Student: The target is the enamine deaminase RidA: MKILQPPDWAPPRGYANGMMTEMQAGSRLLFVSGQIGWNSQCEFETDDFGLQVAQALRNVVAVLAAGEARPEHIARMTWYVKDKAEYVGAYGAIGEHYRAIIGRHFPAMTAVEVADLVEPRAKVEIEVTAVVPPPR

The starting binder is a nanobody: QVQLQESGGGLVQPGGSLRLSCAASGFPVSKALMSWVRQAPGEGREWVSSILPDGGDIYYADSVKGRFTIARDNVKNTLYLLMDSLKSDDTAVYYCARYDLYDFSGDDSWGQGTQVTVSS

Predicted starting complex, target first:
């Protein structure tokens, strides 16, 4: 994947202004449905925002693995948060979780506050688009 | 090199007030997500307040809303936490933290902390 950066723009930190990949014959485009911070049995183990982020990211990785993809294949990531103050307040903790689970891959990213999430206990939902190049 | 040094902690009675300071060097406080985080004995760190870069929004934890005020002085390159109506459960070590917004690369900075004790 290639990072898209206007040449006269300030360098981004921890994200990309855009991501591009060439679609070759046999490339796979993966859409990961929004993942919330519940376990594989759809049960919430915590009400802590940072820990729900960690679980949502692990769920993203698990869905990618089912499609034979890895975190470095993520082109775009969108975060829907119920409470922007919790996101800001947990920023240090979610950064640690991100690096542990996704690694040092910083795709095109969006984070927005929403009025509510469908699941009552959900504090965050993470939606991903990934692209896997064809095998050798 | 980024450095953060907290000061202004001490012993205070319930209902009292304190002003914490965080002197910053190596970066302008106006260009960072600046936060106050506290840690009570035997507990994890608890977020207290944040101020966004460039005159952005200010956020408070529910436990301190209406009692604490975050501010910064861009000339002195200093972050403040004004604490009023202090309660015994405000007793903690208070840390100043710097984050780059959207930067998950791990380039966060923390001060060494200042003790606040609210005796009952």
């Amino acid at each position: 994947m290639k990072i898209l950066q206007p040449p006269d723009w300030a360098p981004p930190r921890g994200y990309a202004n855009g991501m591009m990949t060439e679609m070759q014959a046999g490339s796979r485009l993966l859409f990961v449905s929004g993942q919330i911070g519940w376990n594989s049995q759809c049960e919430f183990e915590t009400d802590d925002f940072g820990l729900q982020v960690a679980q949502a990211l692990r769920n993203v990785v698990a869905v990618l693995a089912a499609g034979e993809a890895r975190p470095e294949h993520i082109a775009r990531m969108t975060w829907y948060v119920k409470d922007k103050a919790e996101y800001v307040g947990a920023y240090g903790a979610i950064g640690e979780h991100y690096r542990a689970i996704i690694g040092r891959h910083f795709p095109a990213m969006t984070a927005v506050e929403v009025a509510d999430l469908v699941e009552p206990r959900a504090k965050v939902e993470i939606e991903v688009t990934a692209v896997v190049p064809p095998p050798r | 090199q980024v450095q953060l040094q907290e000061s202004g902690g001490g012993l205070v009675q319930p209902g009292g007030s304190l002003r914490l300071s965080c002197a910053a060097s190596g970066f302008p406080v106006s260009k960072a997500l600046m936060s106050w985080v506290r840690q009570a004995p035997g507990e994890g760190r608890e977020w207290v307040s944040s101020i966004l870069p460039d005159g952005g929004d200010i956020y408070y934890a529910d436990s301190v809303k209406g009692r604490f005020t975050i501010a910064r002085d861009n000339v002195k390159n200093t972050l403040y936490l004004l604490m009023d109506s202090l309660k015994s459960d405000d007793t903690a070590v208070y840390y100043c933290a710097r984050y780059d917004l959207y930067d998950f690369s791990g380039d966060d900075s923390w001060g060494q902390g200042t003790q606040v004790t609210v005796s009952s």

How does it sit, with each chain numbered sequentially?

Tutor: Every structure and effect here is predicted, and none is measured. CDR3 supplies most of the interface. Its Phe104 nestles among target Trp79, Tyr91, Ile94, Gly95, Tyr98, Phe106 and Met109. Binder Asp100, Tyr102 and Asp103 meet the target loop from Arg13 to Tyr15 and make backbone hydrogen bonds to target Tyr91. Binder Leu33, Trp47, Tyr59 and Tyr99 cover a helical surface, where binder Asp57 forms a salt bridge with target Lys84.

Student: Binder Asp108 grazes target Gly92. How does binding shift, if at all, with aspartate 108 to lysine?

Tutor: No real shift is predicted, so the start remains our baseline. The lysine forms a salt bridge with target Glu96 but sits near the positive target Arg99, and these effects may cancel. Binder Leu33 also loses contact with target Val88.

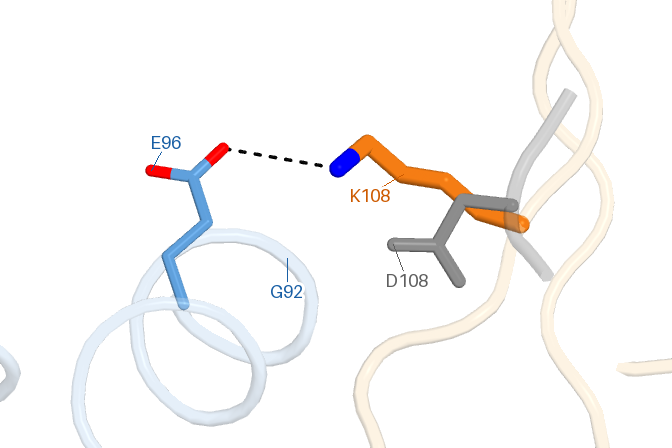
Aspartate 108 (gray) to lysine (orange), with target Gly92 and Glu96 in blue. Only one of the repeated predictions is pictured each time, with dashes for its possible hydrogen bonds; a bond that most other predictions lack is treated as absent in the text.

Student: Binder Leu33 rests against target Val88 and Tyr91. What happens to binding with leucine 33 to valine?

Tutor: It likely stays put, and the baseline is unchanged. The shorter valine makes no lasting contact, but binder Leu101 settles against target Tyr91, perhaps compensating.

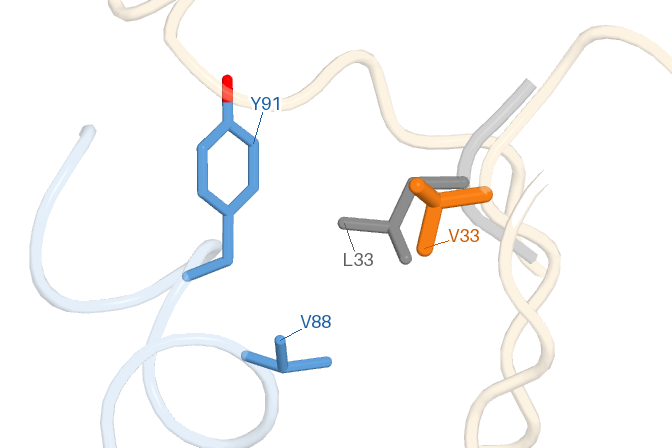
Leucine 33 to valine, with target Val88 and Tyr91.

Student: Binder Ser50 just reaches target Val88, and binder Leu101 skims target Tyr91. Is serine 50 to leucine with leucine 101 to isoleucine worth it?

Tutor: Probably not; binding is predicted to fall sharply, so neither is kept. This candidate has no reliable placement, leaving no contacts to interpret. A leucine at 50 might crowd the helix, but either substitution could be responsible.

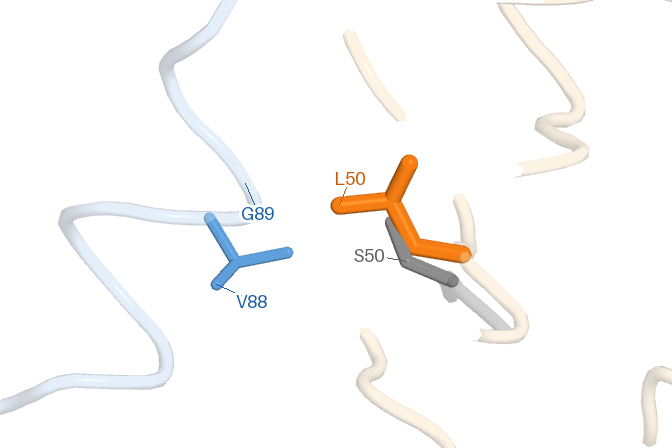
Serine 50 to leucine, with target Val88 and Gly89.

Student: Is binding lost with leucine 101 to phenylalanine, at that same faint contact with target Tyr91?

Tutor: No, it's predicted to be preserved, and the baseline stands. The new ring lies against target Tyr91 while binder Leu33 loses target Val88, possibly an even trade.

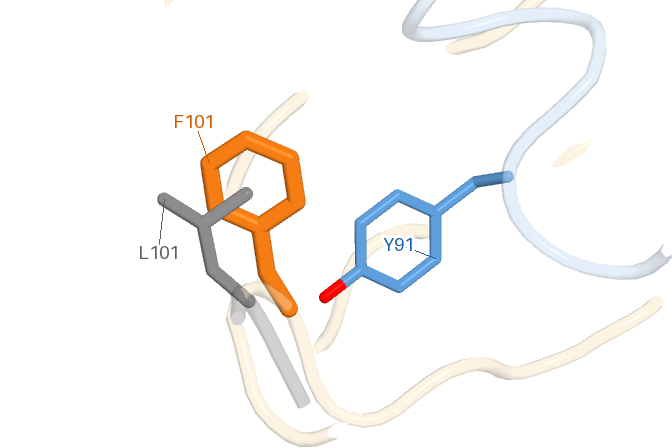
Leucine 101 to phenylalanine, beside target Tyr91.

Student: Back at binder Asp108, on the fringe of target Gly92, does binding shift with aspartate 108 to leucine?

Tutor: It isn't expected to, so aspartate stays. Leucine only brushes the same glycine, suggesting that the charge here matters little.

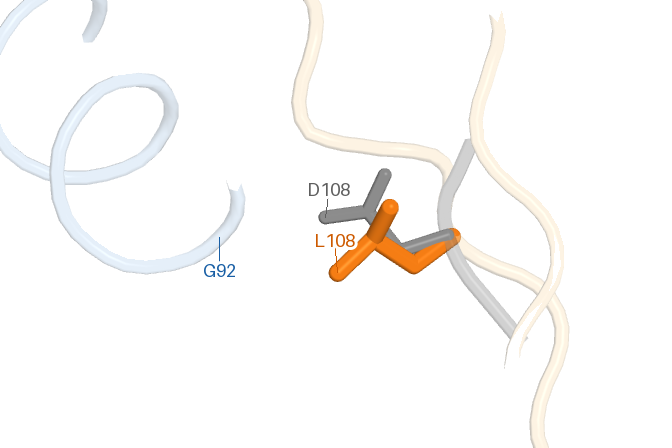
Aspartate 108 to leucine, beside target Gly92.

Student: Binder Tyr59 covers target Lys84, Ala85 and Val88, hydrogen bonding to the lysine. Binder Asp103 touches target Arg13 and Gly14, with a backbone bond to target Tyr91. What happens with tyrosine 59 to phenylalanine plus aspartate 103 to serine?

Tutor: Predicted binding goes up, and this candidate becomes the baseline. Binder Phe59 keeps the packing without the hydrogen bond. Binder Ser103 retains target Gly14 and Tyr91 and hydrogen bonds to the backbone of target Arg13. Binder Leu101 gains a backbone bond to target Tyr91, while binder Phe104 loses target Phe106. A small hydroxyl may suit the loop's backbone better than a carboxylate, though neither substitution can be credited alone.

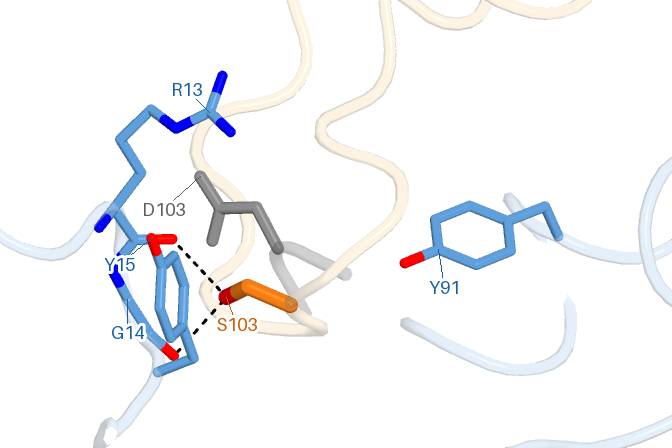
Aspartate 103 to serine, with target Arg13, Gly14, Tyr15 and Tyr91.

Student: Binder Tyr99 lies over target Tyr91 and Gly92, and binder Ser105 makes a backbone bond to target Arg104. Would tyrosine 99 to leucine with serine 105 to glutamine pay off?

Tutor: Probably not; a fall in binding is predicted, so the baseline holds. Glutamine keeps the bond and reaches target Gly14 and Phe106, and binder Phe104 regains the latter. However, binder Leu99 misses target Gly92, and binder Leu33 loses target Tyr91. Removing a flat ring from the helix may cost more than glutamine adds.

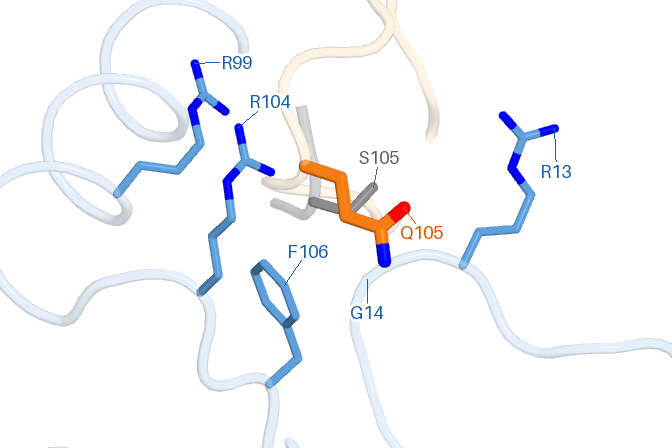
Serine 105 to glutamine, with target Gly14, Arg104 and Phe106.

Student: Binder Asp100 leans on target Arg13 in a salt bridge and has a backbone bond to target Tyr91. Is binding lost with aspartate 100 to asparagine?

Tutor: No, a gain is predicted, and asparagine joins the baseline. It keeps the bond to target Tyr91 and trades the salt bridge for a hydrogen bond to the backbone of target Arg13. Binder Leu101 also closes against target Tyr91. An amide can donate hydrogen bonds and sheds water more easily than a carboxylate, which may explain the gain.

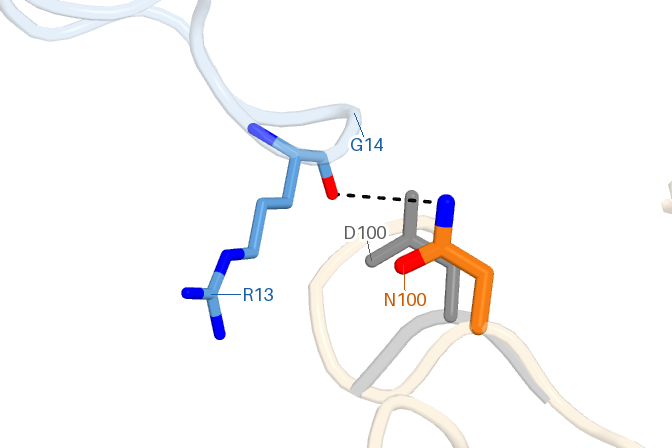
Aspartate 100 to asparagine, with target Arg13 and Gly14.

Student: Binder Tyr102 now contacts target Arg13 and Tyr15, while binder Tyr99 still covers target Tyr91 and Gly92. How does binding shift with tyrosine 99 to phenylalanine and tyrosine 102 to histidine?

Tutor: Computed binding hardly shifts, so neither carries forward. Phenylalanine keeps both contacts, while histidine keeps only target Tyr15. Binder Arg98 nears the like-charged target Arg13, and binder Leu101 loses its packing against target Tyr91. The full tyrosine at 102 seems dispensable.

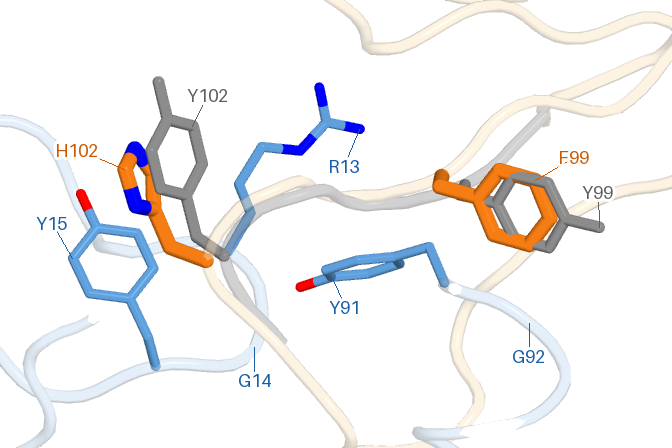
Tyrosine 102 to histidine and tyrosine 99 to phenylalanine, with target Arg13, Tyr15, Tyr91 and Gly92.

Student: Binder Phe104 fills the pocket around target Trp79, Tyr98 and Met109. What happens with phenylalanine 104 to tryptophan, plus tyrosine 102 to histidine beside target Arg13 and Tyr15?

Tutor: Binding is expected to go down, so we keep the baseline. Tryptophan adds target Tyr87 and Phe106, histidine holds target Tyr15 and makes a backbone bond to target Tyr91, and binder Arg45 pairs with target Glu96. But binder Asn100 now touches target Arg13 without its hydrogen bond, binder Arg98 approaches that arginine, and binder Ser103 leaves target Gly14. A poorer fit along the loop may outweigh the additions.

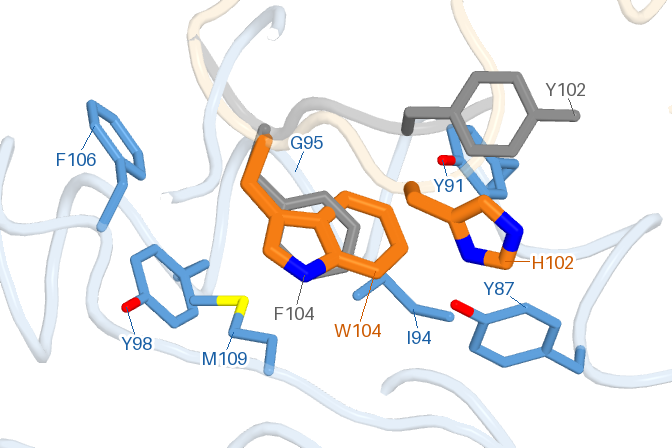
Phenylalanine 104 to tryptophan and tyrosine 102 to histidine, with target Tyr87, Tyr91, Tyr98 and Phe106.

Student: Binder Asn100 hydrogen bonds with target Arg13 and Tyr91. Is asparagine 100 to glutamate worthwhile, together with phenylalanine 104 to leucine in that pocket?

Tutor: Probably not; weaker binding is predicted, and both are dropped. Leucine gains target Phe106 but loses target Tyr91, Ile94 and Gly95. Glutamate touches target Arg13 without the hydrogen bond. Target Tyr91 gains a backbone bond from binder Tyr102 but loses its contacts with binder Leu101. An underfilled pocket and the restored negative charge could both contribute.

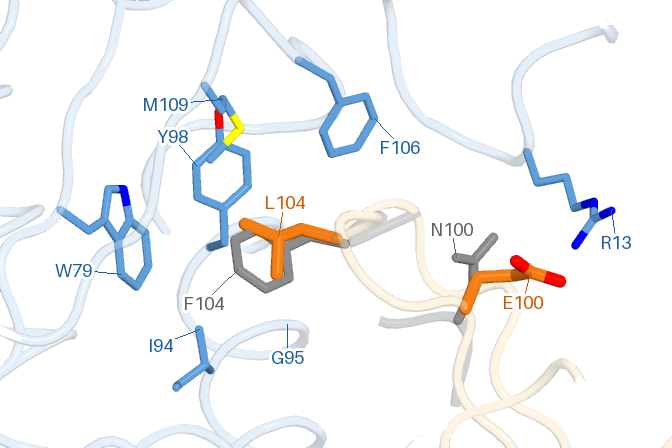
Phenylalanine 104 to leucine and asparagine 100 to glutamate, with target Arg13, Trp79, Tyr98, Phe106 and Met109.

Student: Is binding lost with tyrosine 99 to phenylalanine alone, over target Tyr91 and Gly92?

Tutor: No, modelled binding is preserved, and tyrosine stays. Both contacts survive, so the ring apparently suffices without its hydroxyl.

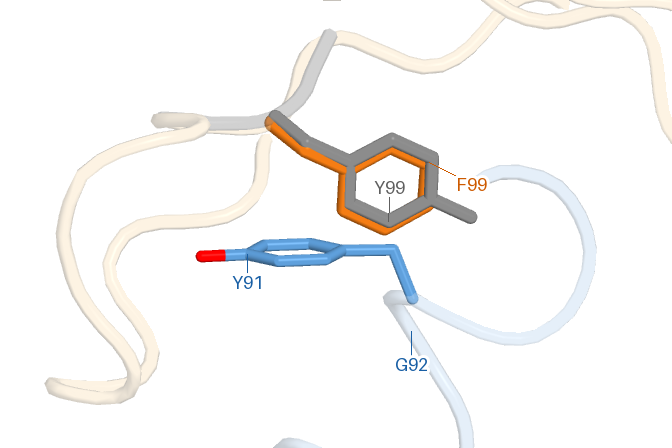
Tyrosine 99 to phenylalanine, with target Tyr91 and Gly92.

Student: Does binding shift if tyrosine 99 to phenylalanine, on that helix, accompanies phenylalanine 104 to tryptophan in the pocket?

Tutor: No clear shift is predicted, so the baseline remains. Binder Phe99 keeps its contacts, and tryptophan again adds target Tyr87 and Phe106. The pocket seems to accept the larger ring without rewarding it. Since binder His102 is also tolerated alongside Phe99, the decline with histidine and tryptophan together may reflect their combination.

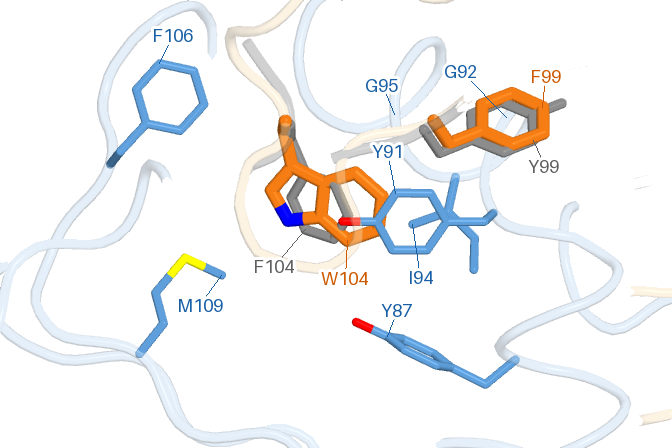
Phenylalanine 104 to tryptophan and tyrosine 99 to phenylalanine, with target Tyr87, Tyr91, Gly92 and Phe106.

Student: With binder Tyr99 on target Tyr91 and Gly92, and binder Asn100 bonded to target Arg13 and Tyr91, what happens with tyrosine 99 to arginine plus asparagine 100 to histidine?

Tutor: Predicted binding goes down, and neither is adopted. Arginine loses target Gly92, and histidine meets target Arg13 without hydrogen bonding to it. Binder Leu101 gains a backbone bond to target Tyr87, but binder Leu33 and Leu52 lose their helix contacts. As with leucine at 99, a nonaromatic residue may loosen that packing, although histidine could share the blame.

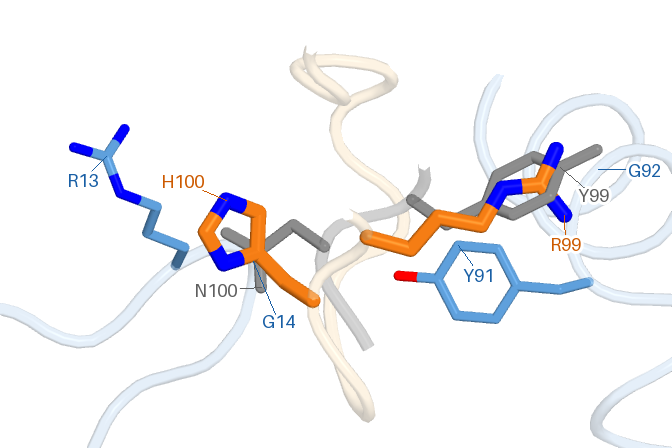
Asparagine 100 to histidine and tyrosine 99 to arginine, with target Arg13, Gly14, Tyr91 and Gly92.

Student: Binder Ser103 contacts target Gly14 and Tyr91, and binder Asp108 grazes target Gly92. Is serine 103 to glycine with aspartate 108 to leucine worth it?

Tutor: Probably not; a large fall in binding is predicted, so the baseline stays. Glycine keeps the backbone bond to target Tyr91 but loses target Gly14, while leucine remains peripheral. Binder Leu33, Leu52 and Tyr99 also lose some helix packing. Leucine at 108 is neutral in the starting design, so suspicion falls on glycine, which may leave CDR3 too flexible here.

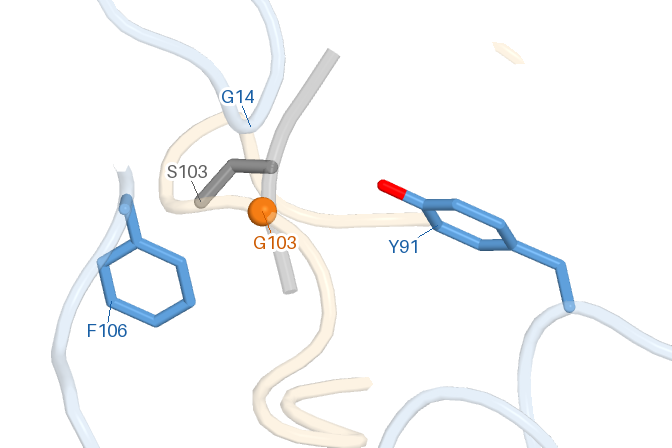
Serine 103 to glycine, with target Gly14, Tyr91 and Phe106.

Student: Binder Tyr102 rests on target Arg13 and Tyr15, and binder Asp108 still skirts target Gly92. Is binding lost with tyrosine 102 to glycine plus aspartate 108 to glutamate?

Tutor: No, it's predicted to improve, making this the baseline. Binder Gly102 makes a backbone bond to target Tyr91 as binder Leu101 loses its own, and binder Ser103 bonds to the backbone of target Gly14. Binder Asn100 trades its bond to target Arg13 for packing, and binder Leu52 leaves target Val88. Glutamate scarcely reaches target Arg99. Glycine may let CDR3 settle more comfortably, but its effect can't be separated from glutamate's.

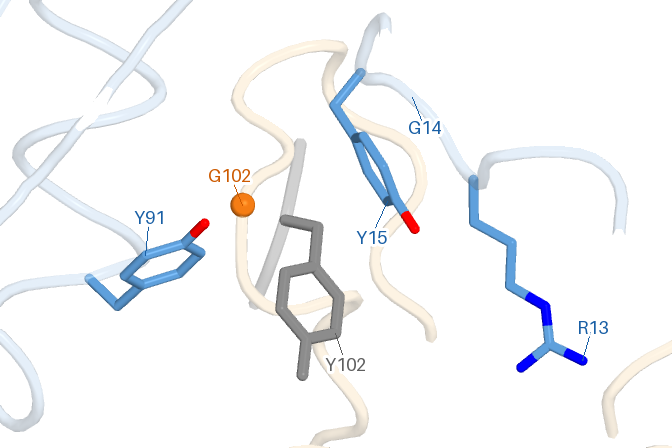
Tyrosine 102 to glycine, with target Arg13, Gly14, Tyr15 and Tyr91.

Student: Which candidate is best overall?

Tutor: That one, carrying Phe59, Asn100, Gly102, Ser103 and Glu108. Its interface is confidently modelled, and its predicted binding is far better than the start's: QVQLQESGGGLVQPGGSLRLSCAASGFPVSKALMSWVRQAPGEGREWVSSILPDGGDIFYADSVKGRFTIARDNVKNTLYLLMDSLKSDDTAVYYCARYNLGSFSGDESWGQGTQVTVSS

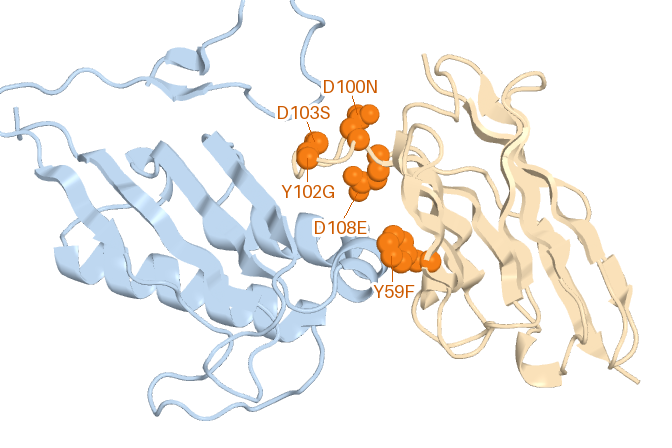
The final complex, with the target pale blue, the binder pale orange and side chains that differ from the start as orange spheres.

Student: What does this target want from a binder?

Tutor: The predictions favor an aromatic ring at binder 104 in the hydrophobic pocket, with phenylalanine sufficient, and another at 99 over target Tyr91 and Gly92. Beside target Arg13 and Gly14, they favor compact, neutral polar residues, asparagine at 100 and serine at 103, despite the nearby positive charge. CDR3 keeps backbone hydrogen bonds to target Tyr91, and binder 102 needs no side chain. In the best design, binder Leu33, Trp47 and Phe59 cover the helical surface while binder Asp57 pairs with target Lys84. Binder 108 seems to matter little.

The warnings all come from paired substitutions, so they are less certain. The predictions disfavor glycine at 103, nonaromatic residues at 99 or 104, glutamate or histidine at 100, histidine at 102 combined with tryptophan at 104, and leucine at 50 combined with isoleucine at 101.